Mutations in an antibody Fv directed at Selenoprotein M

The site on Selenoprotein M from Neoptera poses a mixed chemical problem. Nonpolar side chains lie among charges of both signs, on a surface made of helix, strand and loop, and a binder that covers them must compensate for the water it strips from polar groups. Everything said here about structures and binding comes from computational prediction, not measurement.

The target sequence, possibly one domain of the protein, is: MAFKNVIFITLLCTYVAAFTNEDIVSARIESCRGCSLNRLPEVKKFIVEDVPAYDRVEVKYISGAPPELILLGTADNELERLPLSQLNREQCNELLQSKGFPKKNKKSEF

The starting Fv is: VH: DVQLKQSGPGLVQPSQSLSITCTVSGFSLTNYAVHWVRQSPGKGLEWLGVIESDGATNYNAAFISRLTISKDNSKSQVFFKMNSLQANDTGIYYCGRDNGYFAIGYWGQGTSVTVSS VL: DIQMTQTTSSLSASLGDRVTISCRASQDIDDDLNWYQQKPDGTVKLLIYYTSLLDSGVPSRFSGSGSGTDYSLTISNLEQEDIATYFCQQSWNYPYTFGGGTKLEIK

Modelled complex:
């Protein structure tokens, strides 16, 4: 049985069908609010205190939704959906930055 | 520019219903929640409820039996209806857009409501 | 429901003063504390959200601080336009609740 060529073709097709960071135009954070997000204080601090420091990132509250990072393409199409519930605040920032979203300096300290 | 413009009657007879339309511009109701708050001489500022971007509602339990908040996303309108008004419902009623971070970032001009006998 | 208490209902100060307005919650609200300004004409504006984050366009003489149950708004270098009533509001749990307000007057 010689299926080795099939394995290579399958891996290449999967690789080609994926996206790269240069395809990512914007991002969205989806979450519920209230008690389920309140049980994730690290993620809540990321959303409220850190997300405003990123360009091209917005937050949308959806009833019953777990906190997730959604990466968006040029047609506002969803490229990837990444769970945040198991991440701490530092990991949330690192994940977003790894996808091509630099964190700006905090808003002007007064 | 984000704006919330309110309409509705200013004088209401006891036991009648209050209806206020909040017409929004500068943002989409599919992206932002809208809150309702009133201010009265006896109780100060009271949060009445919210309609989320997905259409889900949460009401202050003190008002849930007589309050309905709804919206029409395509018309950029949020509707407030409260039944069985009494004299202590006299006050100023506001709609306001959530800022995305658990605060009311933009407020309508208010609708003054007087419930007279 | 979470009760929000502003024990000072009225406050009088001079131009250029530093003024601090206090707010206490009946339980820990984990920094979910906002401040609003209501002008005499009834116009309401958000000043500060999440304890200390300034809303866009708010002058830097406004600042917020606190934690747990105790929060404060500070106005440095008081100006004539700061004549208003200031309200705290918790957004930790529904129903959202407001303090009774602190009316600021300038001598």
């Amino acid at each position: 049985m010689a299926f080795k060529n099939v394995i290579f073709i399958t891996l290449l097709c999967t690789y080609v069908a994926a996206f790269t960071n240069e395809d990512i135009v914007s991002a969205r954070i989806e979450s519920c609010r209230g008690c389920s997000l309140n049980r994730l204080p690290e993620v809540k601090k990321f959303i409220v205190e850190d997300v405003p420091a990123y360009d091209r990132v917005e937050v949308k509250y959806i009833s019953g939704a777990p906190p997730e990072l959604i990466l968006l393409g040029t047609a506002d199409n969803e490229l990837e959906r990444l769970p945040l519930s198991q991440l701490n605040r530092e990991q949330c920032n690192e994940l977003l930055q790894s996808k091509g979203f630099p964190k700006k300096n905090k808003k002007s300290e007064f | 520019d984000v704006q919330l413009k309110q309409s509705g009657p200013g004088l209401v007879q006891p036991s009648q219903s209050l209806s206020i339309t909040c017409t929004v511009s500068g943002f989409s109701l599919t992206n932002y929640a809208v809150h309702w708050v009133r201010q009265s001489p006896g109780k100060g500022l009271e949060w009445l409820g919210v309609i989320e971007s997905d259409g889900a509602t949460n009401y202050n339990a003190a008002f849930i039996s007589r309050l309905t908040i709804s919206k029409d996303n395509s018309k950029s309108q949020v509707f407030f209806k409260m039944n069985s008004l009494q004299a202590n419902d006299t006050g100023i009623y506001y709609c306001g857009r959530d800022n995305g971070y658990f605060a009311i970032g933009y407020w309508g001009q208010g609708t003054s409501v007087t419930v007279s006998s | 429901d979470i009760q929000m208490t502003q024990t000072t209902s009225s406050l009088s100060a001079s131009l250029g003063d530093r003024v601090t307005i206090s707010c206490r919650a009946s339980q820990d609200i984990d920094d979910d504390l906002n401040w609003y300004q209501q002008k005499p004409d009834g116009t309401v504006k958000l000043l500060i959200y999440y304890t200390s984050l300034l809303d866009s366009g708010v002058p830097s003489r406004f600042s917020g601080s606190g934690s747990g149950t105790d929060y404060s708004l500070t106005i440095s270098n008081l100006e004539q336009e700061d004549i208003a009533t200031y309200f705290c509001q918790q957004s930790w749990n529904y129903p959202y609740t407001f303090g009774g307000g602190t009316k600021l007057e300038i001598k």

Numbering is sequential along each chain and follows no antibody scheme. Binder residues carry the prefix VH or VL, and all others belong to the target.

In the starting design, which is the first running best, VH E52 and VH D98 form salt bridges with R33, and VL D32 pairs with K44. VH Y101, VH F102, VL Y50 and VL L53 gather around the helical residue V48. VH T30, VH S53, VH D54 and VH G100 hydrogen-bond along the stretch from K60 to S63, while VL W92 meets N38.

Against the running best, VH S53→N + VL Y50→V is predicted to leave the Fv a far poorer binder. The serine hydrogen-bonds to the Y61 backbone and the tyrosine rests against V48 and E49, whereas the mutant cannot be placed reliably on the target. Valine may be too short to replace the ring, but either mutation could be responsible.

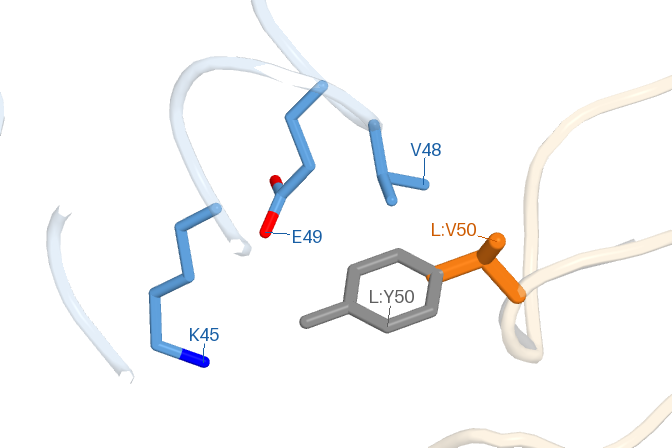
VL Y50→V is overlaid on the earlier pose near K45, V48 and E49, with the old side chain gray, the new one orange and target residues blue. In every panel, a dashed line is a polar contact in that particular model; the text counts only contacts that most of the models share.

The binder with VH Y101→M is predicted to underperform the running best. Methionine keeps the tyrosine's contacts with V48 and P52 but loses I47, which suggests that it fills this nonpolar patch less completely in the starting design.

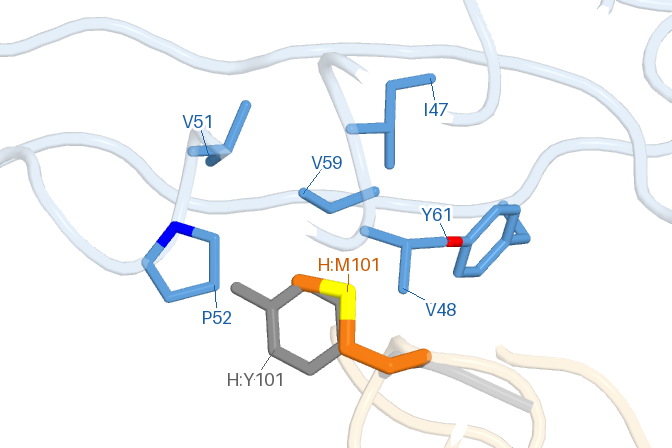
VH Y101→M is shown with I47, V48 and P52.

Checked in silico, VH Y101→F + VL Y50→M looks like a large downgrade. The two tyrosines together cover I47, V48, E49 and P52, and without them no dependable binding mode emerges. Phenylalanine removes only a hydroxyl while methionine removes a ring, but their effects are not separated.

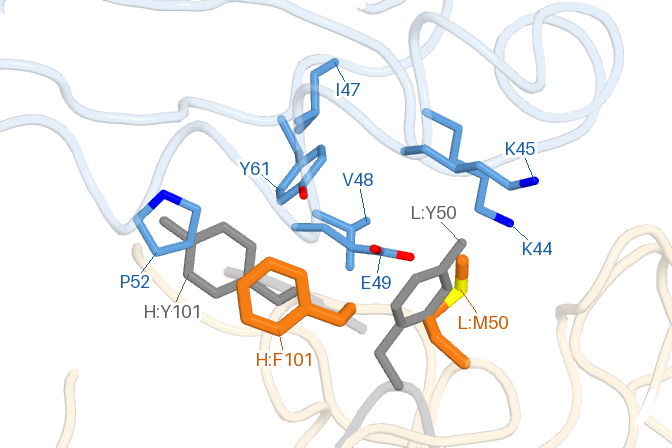
VH Y101→F + VL Y50→M is shown with I47, V48, E49 and P52.

Against the running best, VH G100→F + VL D32→W is predicted to give a much poorer binder. The glycine backbone bonds to Y61 and the aspartate pairs with K44; the mutant's position is uncertain. Added bulk and a lost salt bridge are both plausible causes.

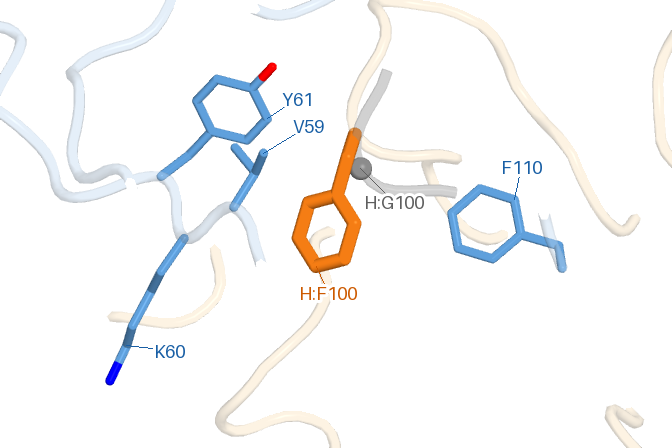
VH G100→F is shown with V59, K60 and Y61.

The binder with VL W92→F is expected to trail far behind the running best. Tryptophan lies against N38 and hydrogen-bonds to it through its own backbone, whereas the mutant settles into no reliable position. Phenylalanine offers the same backbone groups, so the larger indole ring may be what holds this loop against the target.

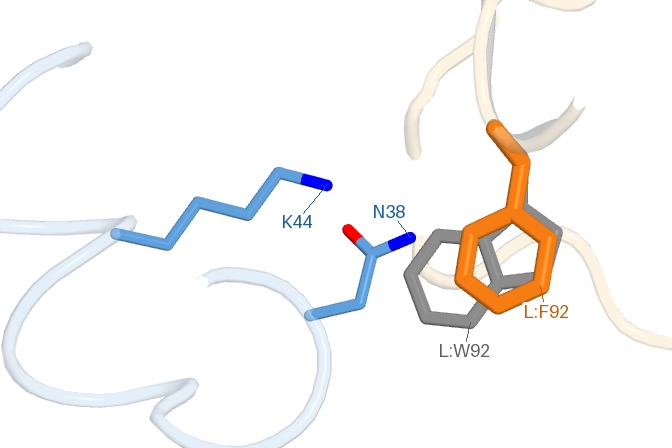
VL W92→F is shown with N38 and K44.

Checked in silico, VH G100→K looks like a large upgrade. Lysine preserves the backbone hydrogen bond to Y61, lies against V59 and hydrogen-bonds to the V59 backbone. Its long aliphatic stem and polar tip appear to suit a strand that glycine can engage only through its main chain. This mutant becomes the running best.

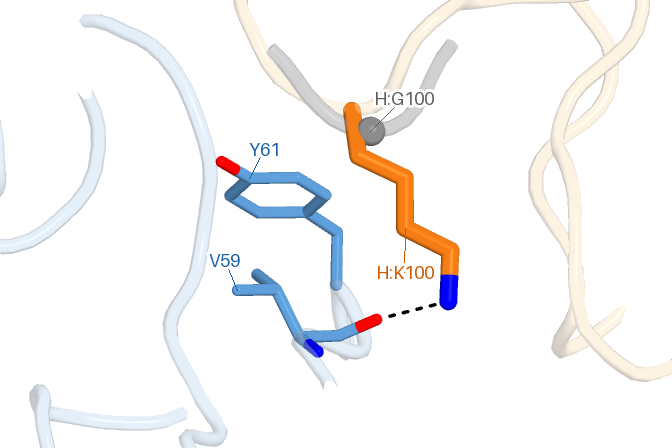
VH G100→K is shown with V59 and Y61.

Against the running best, VH F102→L is predicted to leave a poorer binder. Phenylalanine touches R33, K44, V48 and Y61, while leucine retains only R33 and Y61. In this setting the smaller side chain apparently falls short of the helix.

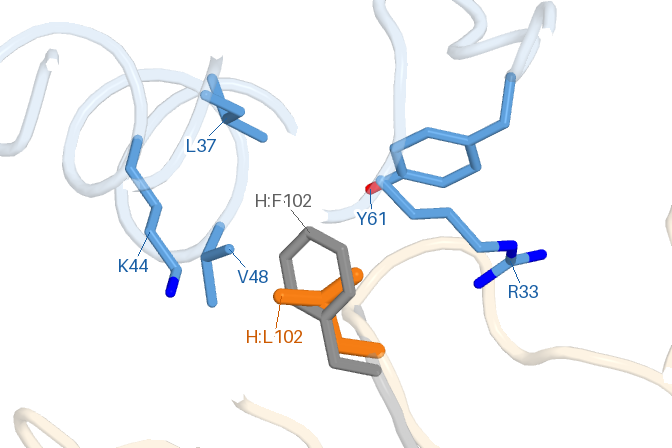
VH F102→L is shown with R33, K44, V48 and Y61.

The binder with VH D98→F + VL Y50→H is predicted to underperform the running best by a wide margin. The pair removes an acidic partner of R33 and substitutes a smaller, more polar ring beside V48 and E49. The resulting complex is too uncertain to show which change matters more.

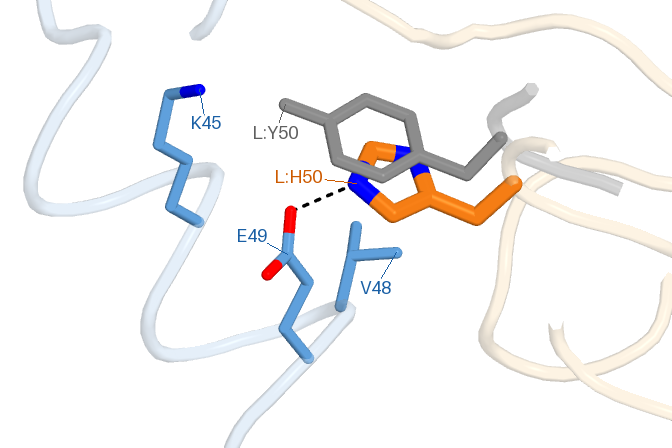
VL Y50→H is shown with K45, V48 and E49.

Checked in silico, VH T30→M + VH D98→S looks like a steep downgrade, and the mutant has no well-defined placement. The threonine only grazes K60, whereas the aspartate pairs with R33, so the lost charge is the likelier cause, though it is not tested alone.

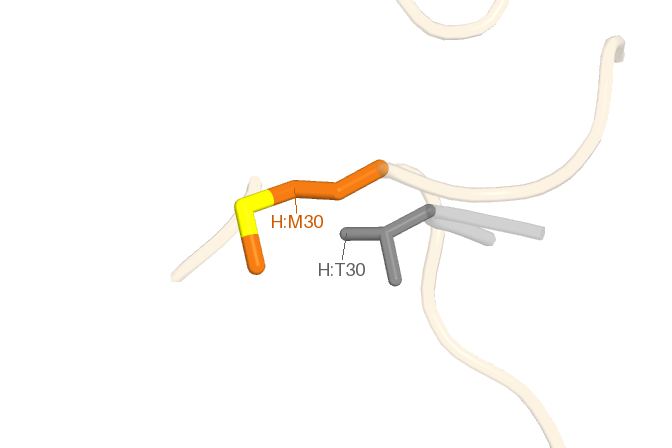
VH T30→M is shown with no target residue close enough to draw.

Against the running best, VH Y101→M + VL L53→N is predicted to make a better binder. Methionine again gives up I47, but asparagine replaces leucine's marginal contacts with a hydrogen bond to E49. VL Y49 also gains contact with V48, and VL Y50 with K45. Methionine alone is unfavorable in the starting design, which points toward the asparagine, although the background now differs too. Both mutations are carried forward.

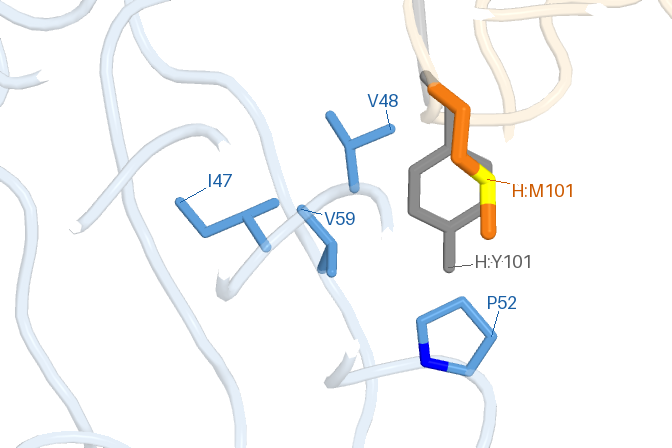
VH Y101→M is shown with I47, V48, P52 and V59.

The binder with VH E52→W is expected to fall far below the running best. Tryptophan still lies against R33 but cannot form the glutamate's salt bridge. VH D98 loses its bridge as well, and VH F102 leaves V48, suggesting that a bulky neutral group disturbs the whole arrangement around the arginine.

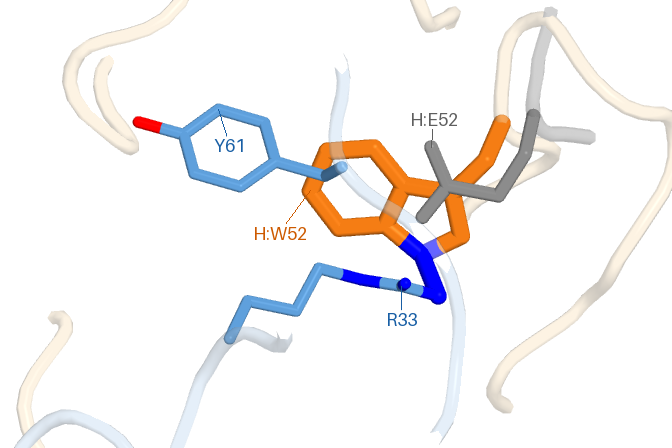
VH E52→W is shown with R33 and Y61.

Checked in silico, VH F102→L + VL N93→D looks like an upgrade. Leucine keeps R33, V48 and Y61 while giving up L37 and K44. The asparagine brushes N38, and its replacement makes no persistent contact. The Fv shifts, with VH K100 gaining a salt bridge to E58 and VH E52 losing its packing against R33 but keeping the charge pair. The new bridge may explain the gain, but neither mutation can be credited alone. Both are carried forward.

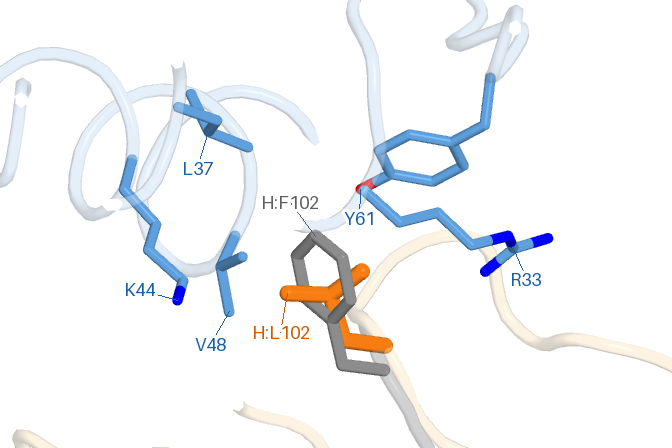
VH F102→L is shown with R33, L37, K44, V48 and Y61.

Against the running best, VH D54→Y is predicted to leave binding about the same. Aspartate scarcely reaches I62, whereas tyrosine rests on it and hydrogen-bonds to the S63 backbone. The contacts do not explain the absence of a gain, and the aspartate stays.

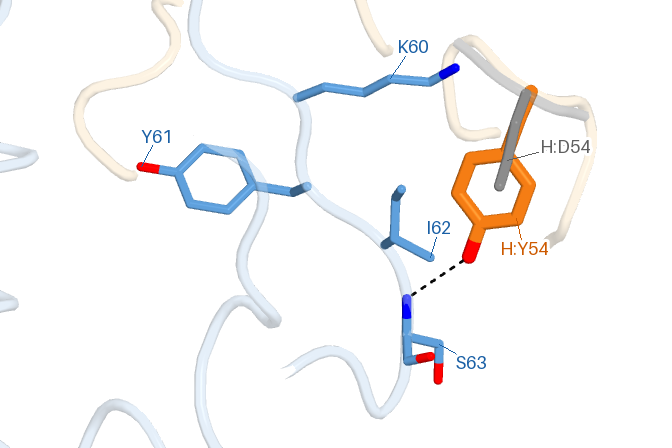
VH D54→Y is shown with Y61, I62 and S63.

The binder with VH T30→Q + VH E52→D is predicted to underperform the running best. Neither threonine nor glutamine engages the target steadily, and both acids pair with R33. The shorter aspartate might strain that pairing, but the contacts reveal no clear cause.

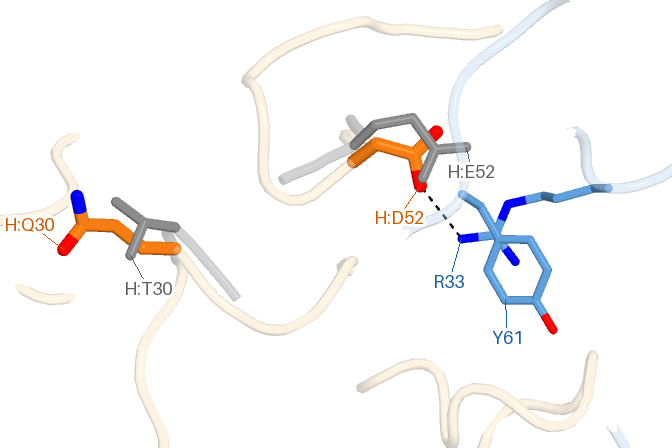
VH T30→Q + VH E52→D is shown with R33 and Y61.

Checked in silico, VH D54→S + VL Y50→E looks like a severe downgrade, with no trustworthy arrangement on the target. The aspartate only skims I62, while the tyrosine covers K45, V48 and E49. Glutamate would remove that aromatic cover and might repel E49, although the serine could also contribute.

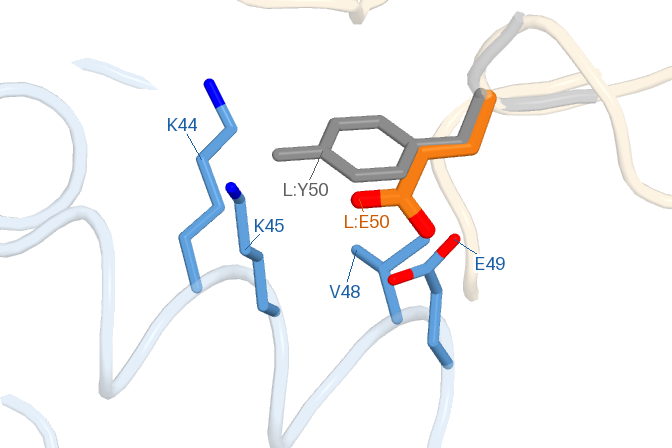
VL Y50→E is overlaid on the earlier pose near K45, V48 and E49.

Against the running best, VH E52→L + VH L102→F is predicted to give a far poorer binder. Phenylalanine regains L37 and K44, but VH L52 exchanges the salt bridge for glancing contact with R33 and S63. The restored packing apparently cannot offset the lost charge, and the reversion may carry a cost of its own.

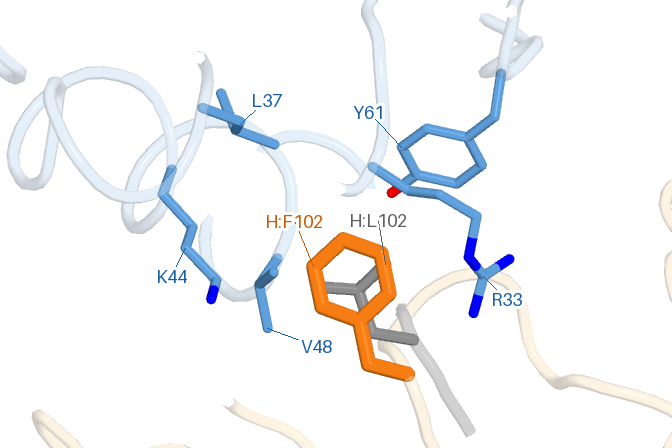
VH L102→F is shown with R33, L37, K44, V48 and Y61.

The binder with VL D30→I + VL Y96→I is predicted to fall far short of the running best. The original residues lightly touch P41 and R33, respectively, and neither isoleucine holds a contact. VH K100 also loses its bridge to E58, so these peripheral residues may help position the Fv.

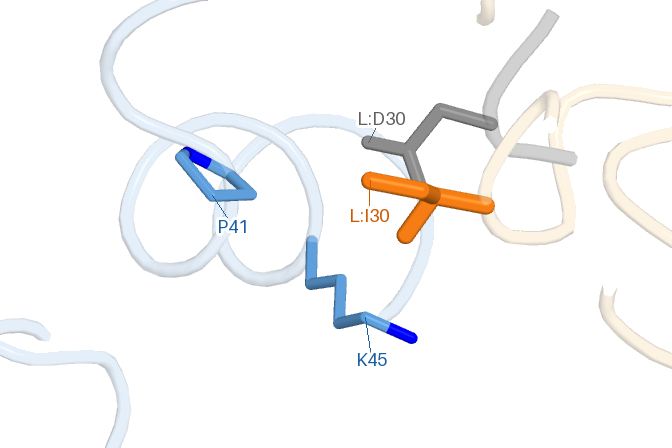
VL D30→I is shown with P41 and K45.

The overall best design carries VH G100→K + VH Y101→M + VH F102→L + VL L53→N + VL N93→D. It is predicted to bind far better than the start, with a confidently modelled interface.

Its sequence is: VH: DVQLKQSGPGLVQPSQSLSITCTVSGFSLTNYAVHWVRQSPGKGLEWLGVIESDGATNYNAAFISRLTISKDNSKSQVFFKMNSLQANDTGIYYCGRDNKMLAIGYWGQGTSVTVSS VL: DIQMTQTTSSLSASLGDRVTISCRASQDIDDDLNWYQQKPDGTVKLLIYYTSNLDSGVPSRFSGSGSGTDYSLTISNLEQEDIATYFCQQSWDYPYTFGGGTKLEIK

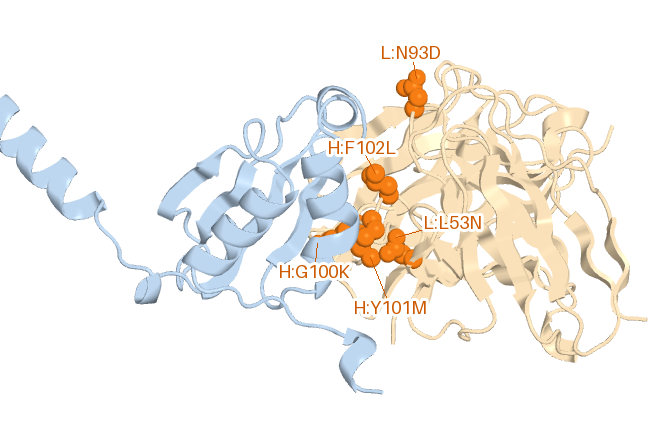
The final complex is shown with the target pale blue, the binder pale orange and side chains that differ from the start as orange spheres.

The predictions favor acids facing the target's basic residues, with VH E52 and VH D98 at R33 and VL D32 at K44. Along the strand they favor VH K100, which reaches E58 and V59 and is the only gain traced to a single mutation. Around V48 they favor nonpolar cover from VH M101, VH L102 and the ring of VL Y50, with polar VL N53 toward E49. The methionine and leucine are favored only in the company of VL N53 and VL D93, respectively. The predictions argue against removing charge near R33 and against shrinking VL W92 at N38. They also caution against replacing VL Y50, which fares badly every time, though always alongside another mutation.